User: The target is a putative plasmid maintenance system antidote protein of the XRE family, from Pantoea, and the binder is an antibody Fv.

Target: MLSVTIMKNSGVFMDGRTSPGQFLAYLMAEQDISVELFCRLAGLDNAAVWSLLSDQLPVTQEVADRLGKVFHSPGFWLIRQAMWELKQPAADDLRD

Starting design: VH: EVTLKESGPALVKPTQTLTLTCTFSGFPISPDNGDAGWIRQPPGKALEWLANIYPFDLKSYNPSLKNRLTISKDTSKNQVVLTMTNMDPVDTATYYCARLWRGTPVVWGQGTMVTVSS VL: DIQMTQSPSSLSASVGDRVTITCLASEDISNKLAWYQQKPGKAPKLLIYAADKLLSGVPSRFSGSGSGTDYTLTISSLQPEDFATYYCQQHHGESFTFGGGTKVEIK

Predicted structure:
Amino acid sequence: MLSVTIMKNSGVFMDGRTSPGQFLAYLMAEQDISVELFCRLAGLDNAAVWSLLSDQLPVTQEVADRLGKVFHSPGFWLIRQAMWELKQPAADDLRD
Amino acid sequence: EVTLKESGPALVKPTQTLTLTCTFSGFPISPDNGDAGWIRQPPGKALEWLANIYPFDLKSYNPSLKNRLTISKDTSKNQVVLTMTNMDPVDTATYYCARLWRGTPVVWGQGTMVTVSS
Amino acid sequence: DIQMTQSPSSLSASVGDRVTITCLASEDISNKLAWYQQKPGKAPKLLIYAADKLLSGVPSRFSGSGSGTDYTLTISSLQPEDFATYYCQQHHGESFTFGGGTKVEIK
């Protein structure tokens, strides 16, 4: 099992730009939940969970319902997705 | 401008452990940012993915090499580190690091050639 | 593990030709596919991400298409500077897989 290091003093919660995937990774690391276990708890397949964790899968109603079974509520995840969409950088920004 | 630079030994003997570093310039990496991967290419051959690191130290490895690989971030040095154990002459390759965006290697380092021989 | 079958392994074409390179995935990868150009002695460069999105600064003669398991890179009018090896790469799920590469030679 891969360990996830949590950096409480890094300011991760004060960023204001944390994606749903980044926040999911944080929650899983804090609770020591592996991807394999999260797949079972949420009823999501492996590819979907990895896609969420890498910001490749938007949080739709169905995804939010699955996430909310494990952490917080479906509404929480829908709100985080909406806030993230307002602030996303473009792919070209990573080059420059 | 974000750039990546690989560094490590040019020559490694069989059975030794290889340690490579990828230094980010122009972008401070953090626990929730600086997603990176390592890819290698034997001379004249195709690209082969090795490992990725994601937010909060989440990691993935090429299944055929998983027991030999360790990837980590060192945010204090702005580096991503790859360790590969039990090197063999077939592991001779150019090793690249790359910055990931939504699972896509967007920025690549220049690569570093590692030769494994007696 | 998702296998990527890239074809052809090499081709030779004249300046101005339309060139098509294909990648077949062993399962649906939901457009999570990138195309790279690599010139001898250089690192790969991203051309196309998300199957069909052209990176800024890449000439418009390059295009990507496809969905599901079948993906295509097209060069609409081959130029001398397009001599290179091209790779596809899937990033669906936990593992990445590169195609075997296509070497494009200019006649």
């Amino acid at each position: 099992m891969l360990s996830v290091t949590i950096m409480k003093n890094s300011g991760v919660f004060m960023d204001g730009r944390t994606s749903p995937g980044q926040f999911l990774a944080y929650l899983m690391a804090e609770q020591d939940i592996s991807v394999e276990l999260f797949c079972r708890l949420a009823g999501l397949d492996n590819a979907a969970v990895w896609s969420l964790l890498s910001d490749q899968l938007p949080v739709t109603q169905e995804v939010a319902d699955r996430l909310g079974k494990v952490f917080h509520s479906p509404g929480f995840w829908l709100i985080r997705q909406a806030m993230w969409e307002l602030k996303q950088p473009a792919a070209d920004d990573l080059r420059d | 401008e974000v750039t990546l630079k690989e560094s490590g030994p040019a020559l490694v003997k069989p059975t030794q452990t290889l340690t490579l570093t990828c230094t980010f310039s122009g972008f401070p990496i953090s626990p929730d940012n600086g997603d990176a991967g390592w890819i290698r290419q034997p001379p004249g051959k195709a690209l082969e993915w090795l490992a990725n690191i994601y937010p909060f130290d989440l990691k993935s490895y090429n299944p055929s090499l998983k027991n030999r690989l360790t990837i980590s971030k060192d945010t204090s040095k702005n580096q991503v580190v790859l360790t590969m154990t039990n090197m063999d002459p077939v592991d001779t390759a150019t090793y690249y690091c790359a910055r990931l965006w939504r699972g896509t290697p967007v920025v690549w380092g220049q690569g570093t050639m590692v030769t494994v021989s007696s | 593990d998702i296998q990527m079958t890239q074809s052809p392994s090499s081709l030779s074409a004249s300046v101005g030709d339309r060139v098509t390179i294909t990648c077949l995935a062993s399962e649906d990868i939901s457009n999570k596919l990138a195309w790279y150009q690599q010139k001898p002695g250089k690192a790969p460069k991203l051309l196309i991400y998300a199957a069909d999105k052209l990176l800024s600064g890449v000439p418009s003669r390059f295009s990507g298409s496809g969905s599901g398991t079948d993906y295509t890179l097209t060069i609409s009018s081959l130029q001398p500077e397009d001599f290179a090896t091209y790779y596809c790469q899937q990033h669906h799920g936990e593992s990445f897989t590169f195609g075997g590469g296509t070497k494009v030679e200019i006649k």

How does this design sit on the target?

Model: All structures and outcomes here are computed from modelled interfaces, with nothing measured. H: and L: mark the binder's heavy and light chains, target residues have no prefix, and numbering is sequential along each chain.

H:Y54, H:L58, H:S60 and L:E94 gather around the target's W50, while H:F56 lies against A25 and Y26. L:H91 hydrogen bonds to Q56 in a loop. Near the target's C-terminus, H:R99 and H:W101 of CDR-H3 meet L94, and CDR-L2 reaches D92 and R95. This is the first template, meaning the best design so far, against which each mutant is compared.

User: What does H:R99N do?

Model: The mutant ranks lower. Arginine rests against L94 and hydrogen bonds to its backbone, whereas asparagine only grazes it, probably because it is too short.

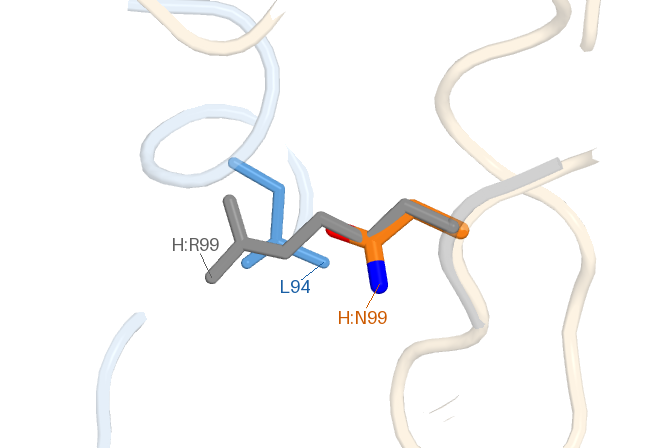
H:R99N beside L94, with the old side chain gray, the new one orange and the target blue. In every panel, a dashed line is a polar contact in that particular model; the discussion ignores those that don't recur across predictions.

User: And H:G103T?

Model: It ranks about the same, so the template stays. Threonine adds a hydrogen bond to Q56, which glycine hardly reaches, but L:H91 loses its backbone bond to that residue. The gain and loss may cancel.

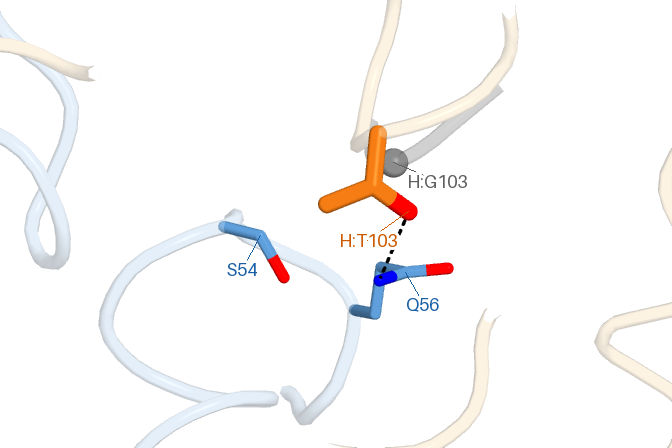
H:G103T with target residues S54 and Q56.

User: How about H:D32Y+H:V106F?

Model: The modelled interface improves, and this becomes the template. In CDR-H1, tyrosine keeps the backbone hydrogen bond to Q22 and adds contact with V12. Phenylalanine settles against L94 and R95, where valine had little contact. Hydrogen bonds also form from H:N33 to Q22 and from L:S56 to D92. Both rings plausibly cover more surface, but this mutant cannot separate their effects.

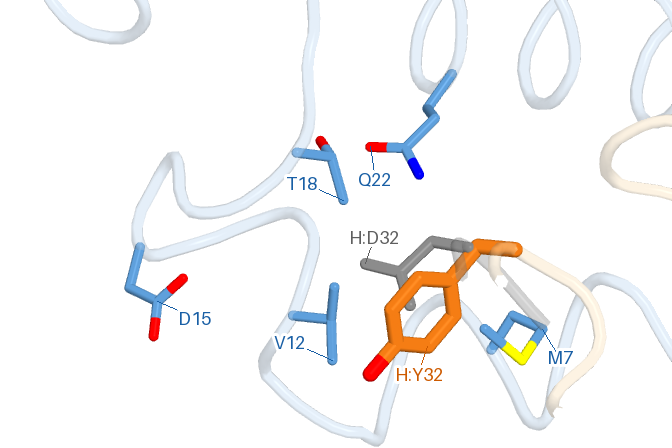
H:D32Y with target residues including V12, T18 and Q22.

User: What happens with L:H91N+L:E94P?

Model: This is a far poorer predicted binder. Asparagine keeps the backbone hydrogen bond to Q56 but lacks histidine's side-chain bond. Proline still touches W50 and removes a negative charge near E36, though it may constrain CDR-L3. The bond from H:N33 to Q22 also disappears. Either mutation could be responsible.

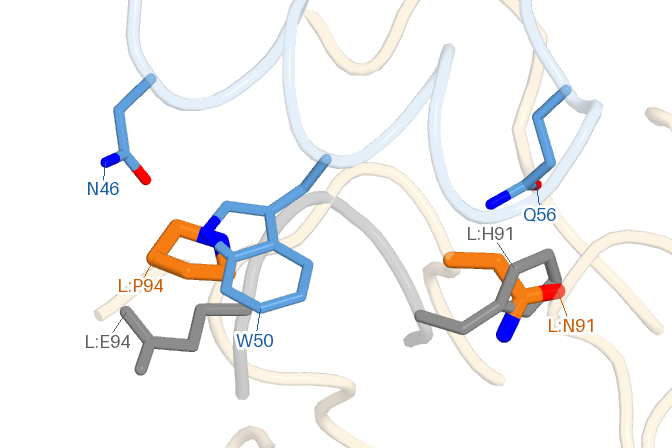
L:H91N+L:E94P with target residues N46, W50 and Q56.

User: And L:E94W?

Model: It ranks far lower. Tryptophan also removes the like charge near E36 and touches W50, but H:S60 loses W50 and H:N33 loses its bond to Q22. The bulky ring may disturb the group around W50, outweighing any relief of repulsion.

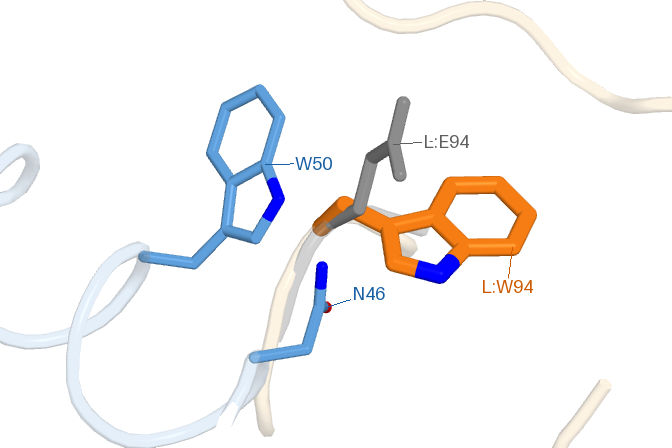
L:E94W with target residues N46 and W50.

User: What about H:G103T+L:L55K?

Model: The ranking hardly moves, and neither mutation is kept. Threonine again bonds to Q56, as does the backbone of H:R102. Lysine gives up leucine's contact with R95, while H:R99 loses its bond to L94 and H:W101 leaves A91. Gains at the loop seem to offset losses near the C-terminus.

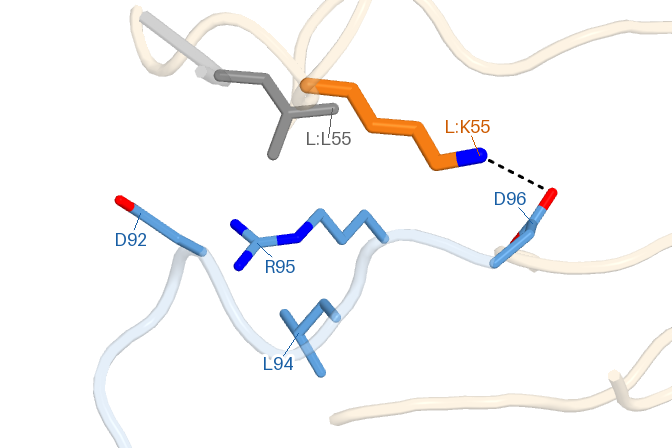
L:L55K with target residues D92, L94, R95 and D96.

User: How does L:H91S fare?

Model: It is a better predicted binder and the new template. Serine, like histidine, hydrogen bonds to Q56 through backbone and side chain, so the contacts do not explain the gain. Perhaps a small hydroxyl makes the same link with less crowding.

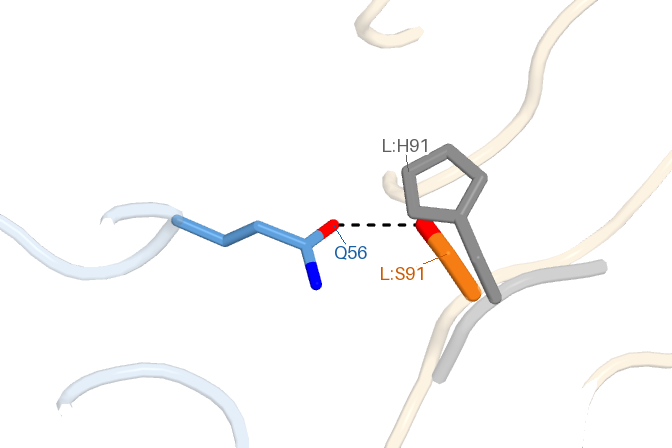
L:H91S beside the target's Q56.

User: What does the reversion H:F106V do?

Model: The two designs are about level by the score, and the template keeps phenylalanine. Valine loses the close fit against L94 and R95 at little apparent cost. That suggests H:D32Y supplied most of the earlier paired gain, although the background now differs.

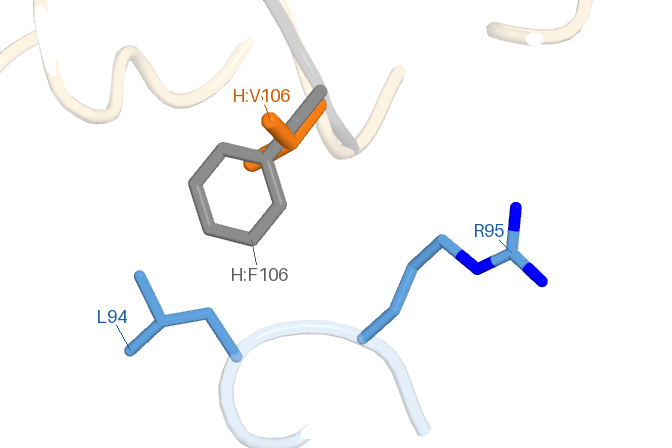
H:F106V with target residues L94 and R95.

User: And L:K32L+L:S56Y?

Model: The mutant ranks about level and is not carried forward. Leucine stays against Q56 but cannot make lysine's hydrogen bond to S51. Tyrosine stays against D92 without serine's bonds to D92 and R95, and H:V107 also leaves R95. These polar links may be worth little, since water can replace exposed hydrogen bonds.

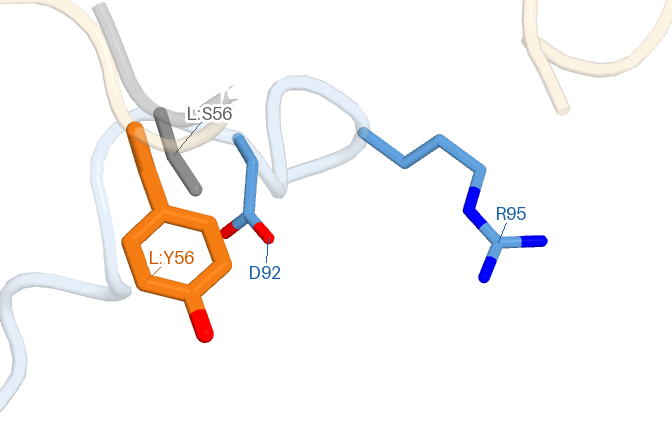
L:S56Y with target residues D92 and R95.

User: What comes of H:S60I+H:F106D?

Model: Predicted binding is essentially unchanged, so the template stands. Isoleucine touches W50 as serine does, while aspartate leaves L94 and only brushes R95. H:V107 and the L:S56 backbone also lose R95, and L:E94 gains a hydrogen bond to N46. The ring at H:106 again looks dispensable, though compensation is possible.

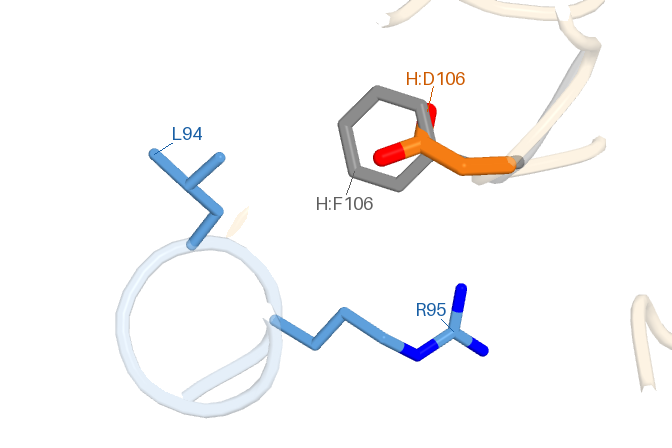
H:F106D with target residues L94 and R95.

User: How about H:F106I+L:G93V?

Model: The modelled interface deteriorates sharply. Isoleucine contacts A91 and R95, and valine, like glycine, scarcely meets the target. Some heavy-chain contacts appear, but L:E94 loses W50 and L:Y49 loses A91. Since H:106 tolerates other replacements, I suspect that valine distorts CDR-L3, but its effect is not isolated.

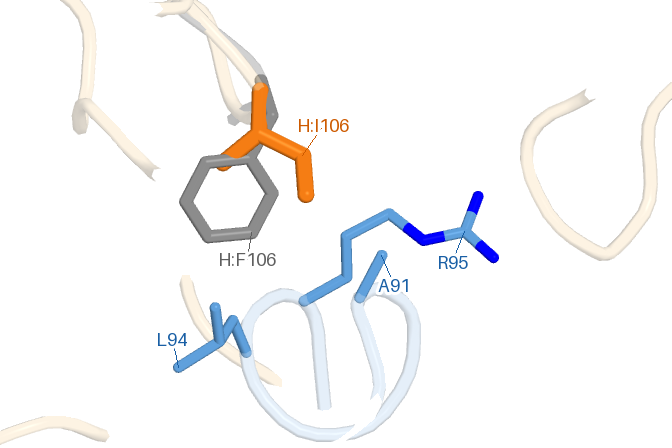
H:F106I with target residues A91, L94 and R95.

User: What does L:S91D do?

Model: It is far inferior by the score. The backbone hydrogen bond to Q56 survives, but the side-chain bond is lost. Serine and histidine can donate a hydrogen bond and charged aspartate cannot, which may explain the drop, along with the cost of shielding that charge from water.

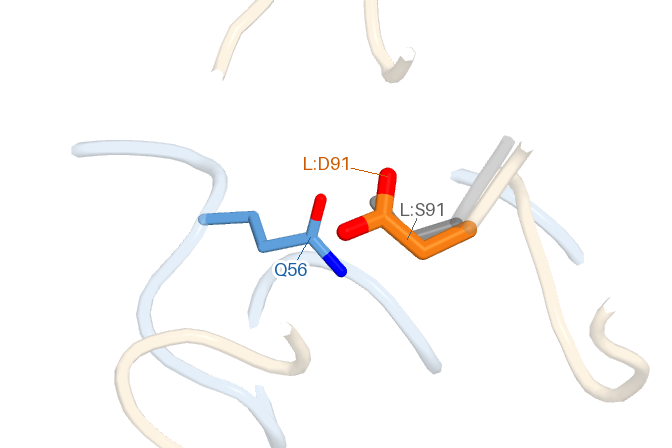
L:S91D beside the target's Q56.

User: And H:G103N+L:S56D?

Model: This pair ranks much lower. In this template, H:G103 makes a backbone-to-backbone hydrogen bond with S54, which asparagine exchanges for simple contact with S54 and Q56. Aspartate loses serine's bonds to D92 and R95 and puts a negative charge beside D92. The mutant containing L:S56Y tolerates losing those bonds, so repulsion or the change at H:103 seems the likelier cause.

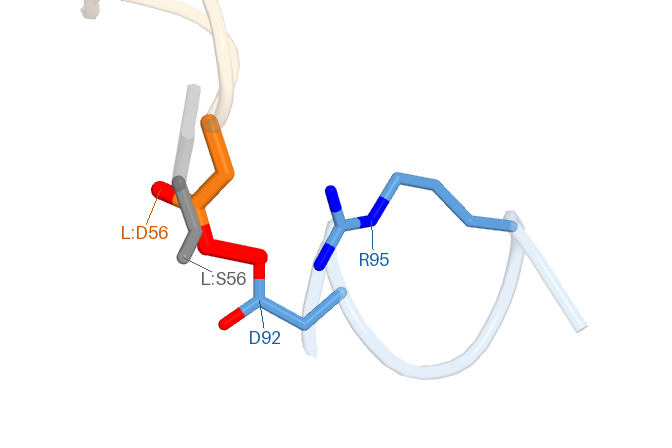
L:S56D with target residues D92 and R95.

User: What happens with H:R99I+L:L55Q?

Model: The result is a much poorer predicted binder. Neither new residue keeps a stable contact with the target, so arginine's bond to L94 and leucine's contact with R95 both vanish. H:F106 and H:V107 leave R95 too, and H:N33 loses its bond to Q22. Together, the mutations appear to loosen the hold on the C-terminal helix.

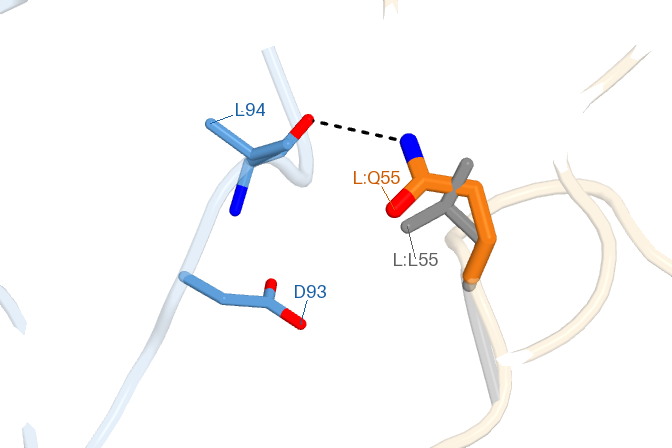
L:L55Q near the target's D93 and L94, with the old binder superimposed on the new pose.

User: How does H:F56Y+L:S91D compare?

Model: It ranks far below the template. Tyrosine preserves phenylalanine's contacts with A25, Y26 and A29, while aspartate again lacks the side-chain bond to Q56. L:K32 also loses its bond to S51, and L:Y49 leaves A91. L:S91D alone causes a large drop, so this says little about tyrosine.

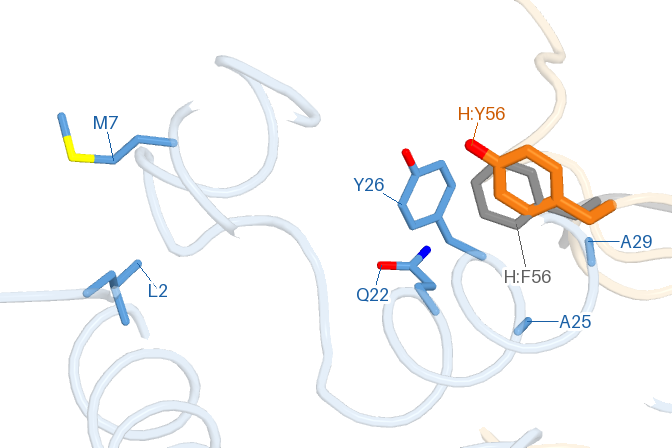
H:F56Y with target residues including A25, Y26 and A29.

User: What about H:P55G+H:P105M?

Model: The mutant is superior by the score and becomes the template. Glycine gives up proline's contact with Q22 and only skims A25, while neither residue at H:105 steadily touches the target. H:F106 gains A91, but H:V107 loses R95 and L:Y49 loses A91. These contacts do not explain the gain. Removing one or both prolines may let the loops settle more comfortably.

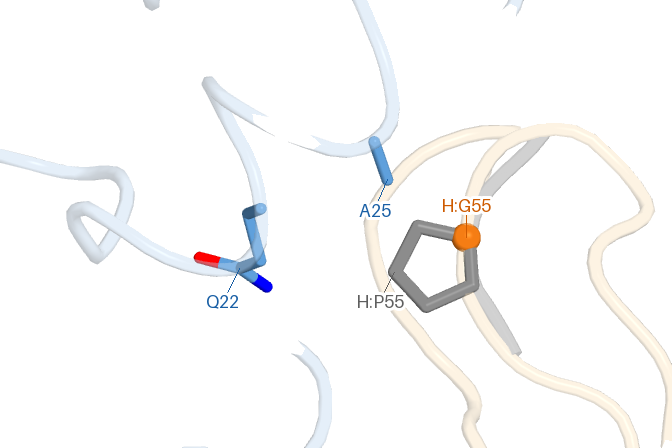
H:P55G with target residues Q22 and A25.

User: And H:G103R?

Model: The modelled interface deteriorates, so glycine stays. Arginine reaches W50 and S54, and new backbone hydrogen bonds link H:R102 to Q56 and L:E94 to N46. However, H:Y54 leaves S54, L:K32 loses its bond to S51, and L:S91 loses its backbone bond to Q56. The long side chain probably displaces more than the tolerated threonine does.

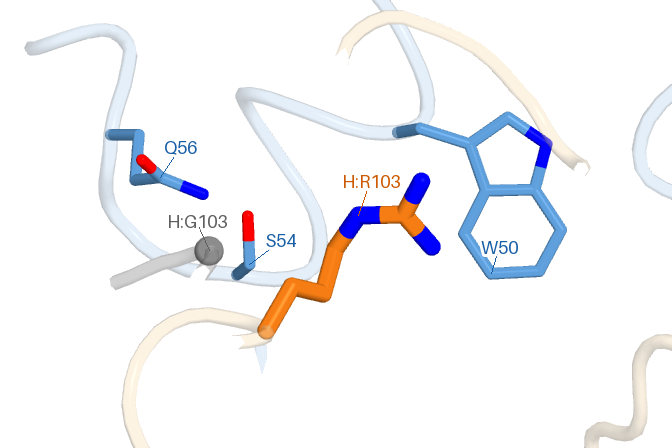
H:G103R with target residues W50, S54 and Q56.

User: Which design is best overall?

Model: The one carrying H:D32Y+H:P55G+H:P105M+H:V106F+L:H91S. It ranks far higher than the starting design, and its interface is predicted with confidence.

Final design: VH: EVTLKESGPALVKPTQTLTLTCTFSGFPISPYNGDAGWIRQPPGKALEWLANIYGFDLKSYNPSLKNRLTISKDTSKNQVVLTMTNMDPVDTATYYCARLWRGTMFVWGQGTMVTVSS VL: DIQMTQSPSSLSASVGDRVTITCLASEDISNKLAWYQQKPGKAPKLLIYAADKLLSGVPSRFSGSGSGTDYTLTISSLQPEDFATYYCQQSHGESFTFGGGTKVEIK

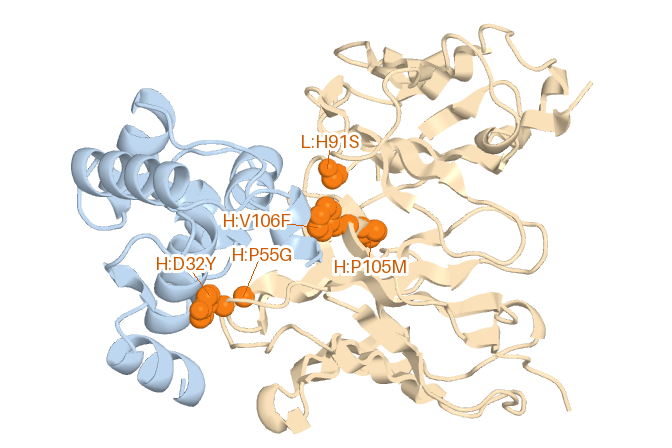
The whole final complex, with the target pale blue, the binder pale orange and side chains that differ from the start as orange spheres.

User: What does this target want from a binder?

Model: The predictions most clearly favor serine at L:91, hydrogen bonding to Q56, and a long donor, arginine, at H:99 to reach the backbone of L94. They also appear to favor tyrosine at H:32, against V12 and T18, and they prefer H:G55 with H:M105 to the original prolines, though only as a tested pair.

Aromatic and hydrophobic side chains carry much of the remaining modelled interface: H:Y54 and H:L58 on W50, H:F56 around A25 and Y26, and H:W101 on A91 and L94. H:106 is more forgiving, as valine does about as well as phenylalanine.

The predictions disfavor aspartate at L:91, shortening H:R99, and adding bulk beside W50 through tryptophan at L:94 or arginine at H:103. Less certainly, because the evidence comes from paired mutations, they favor keeping glycine at L:93 and avoiding an acidic residue at L:56 next to D92.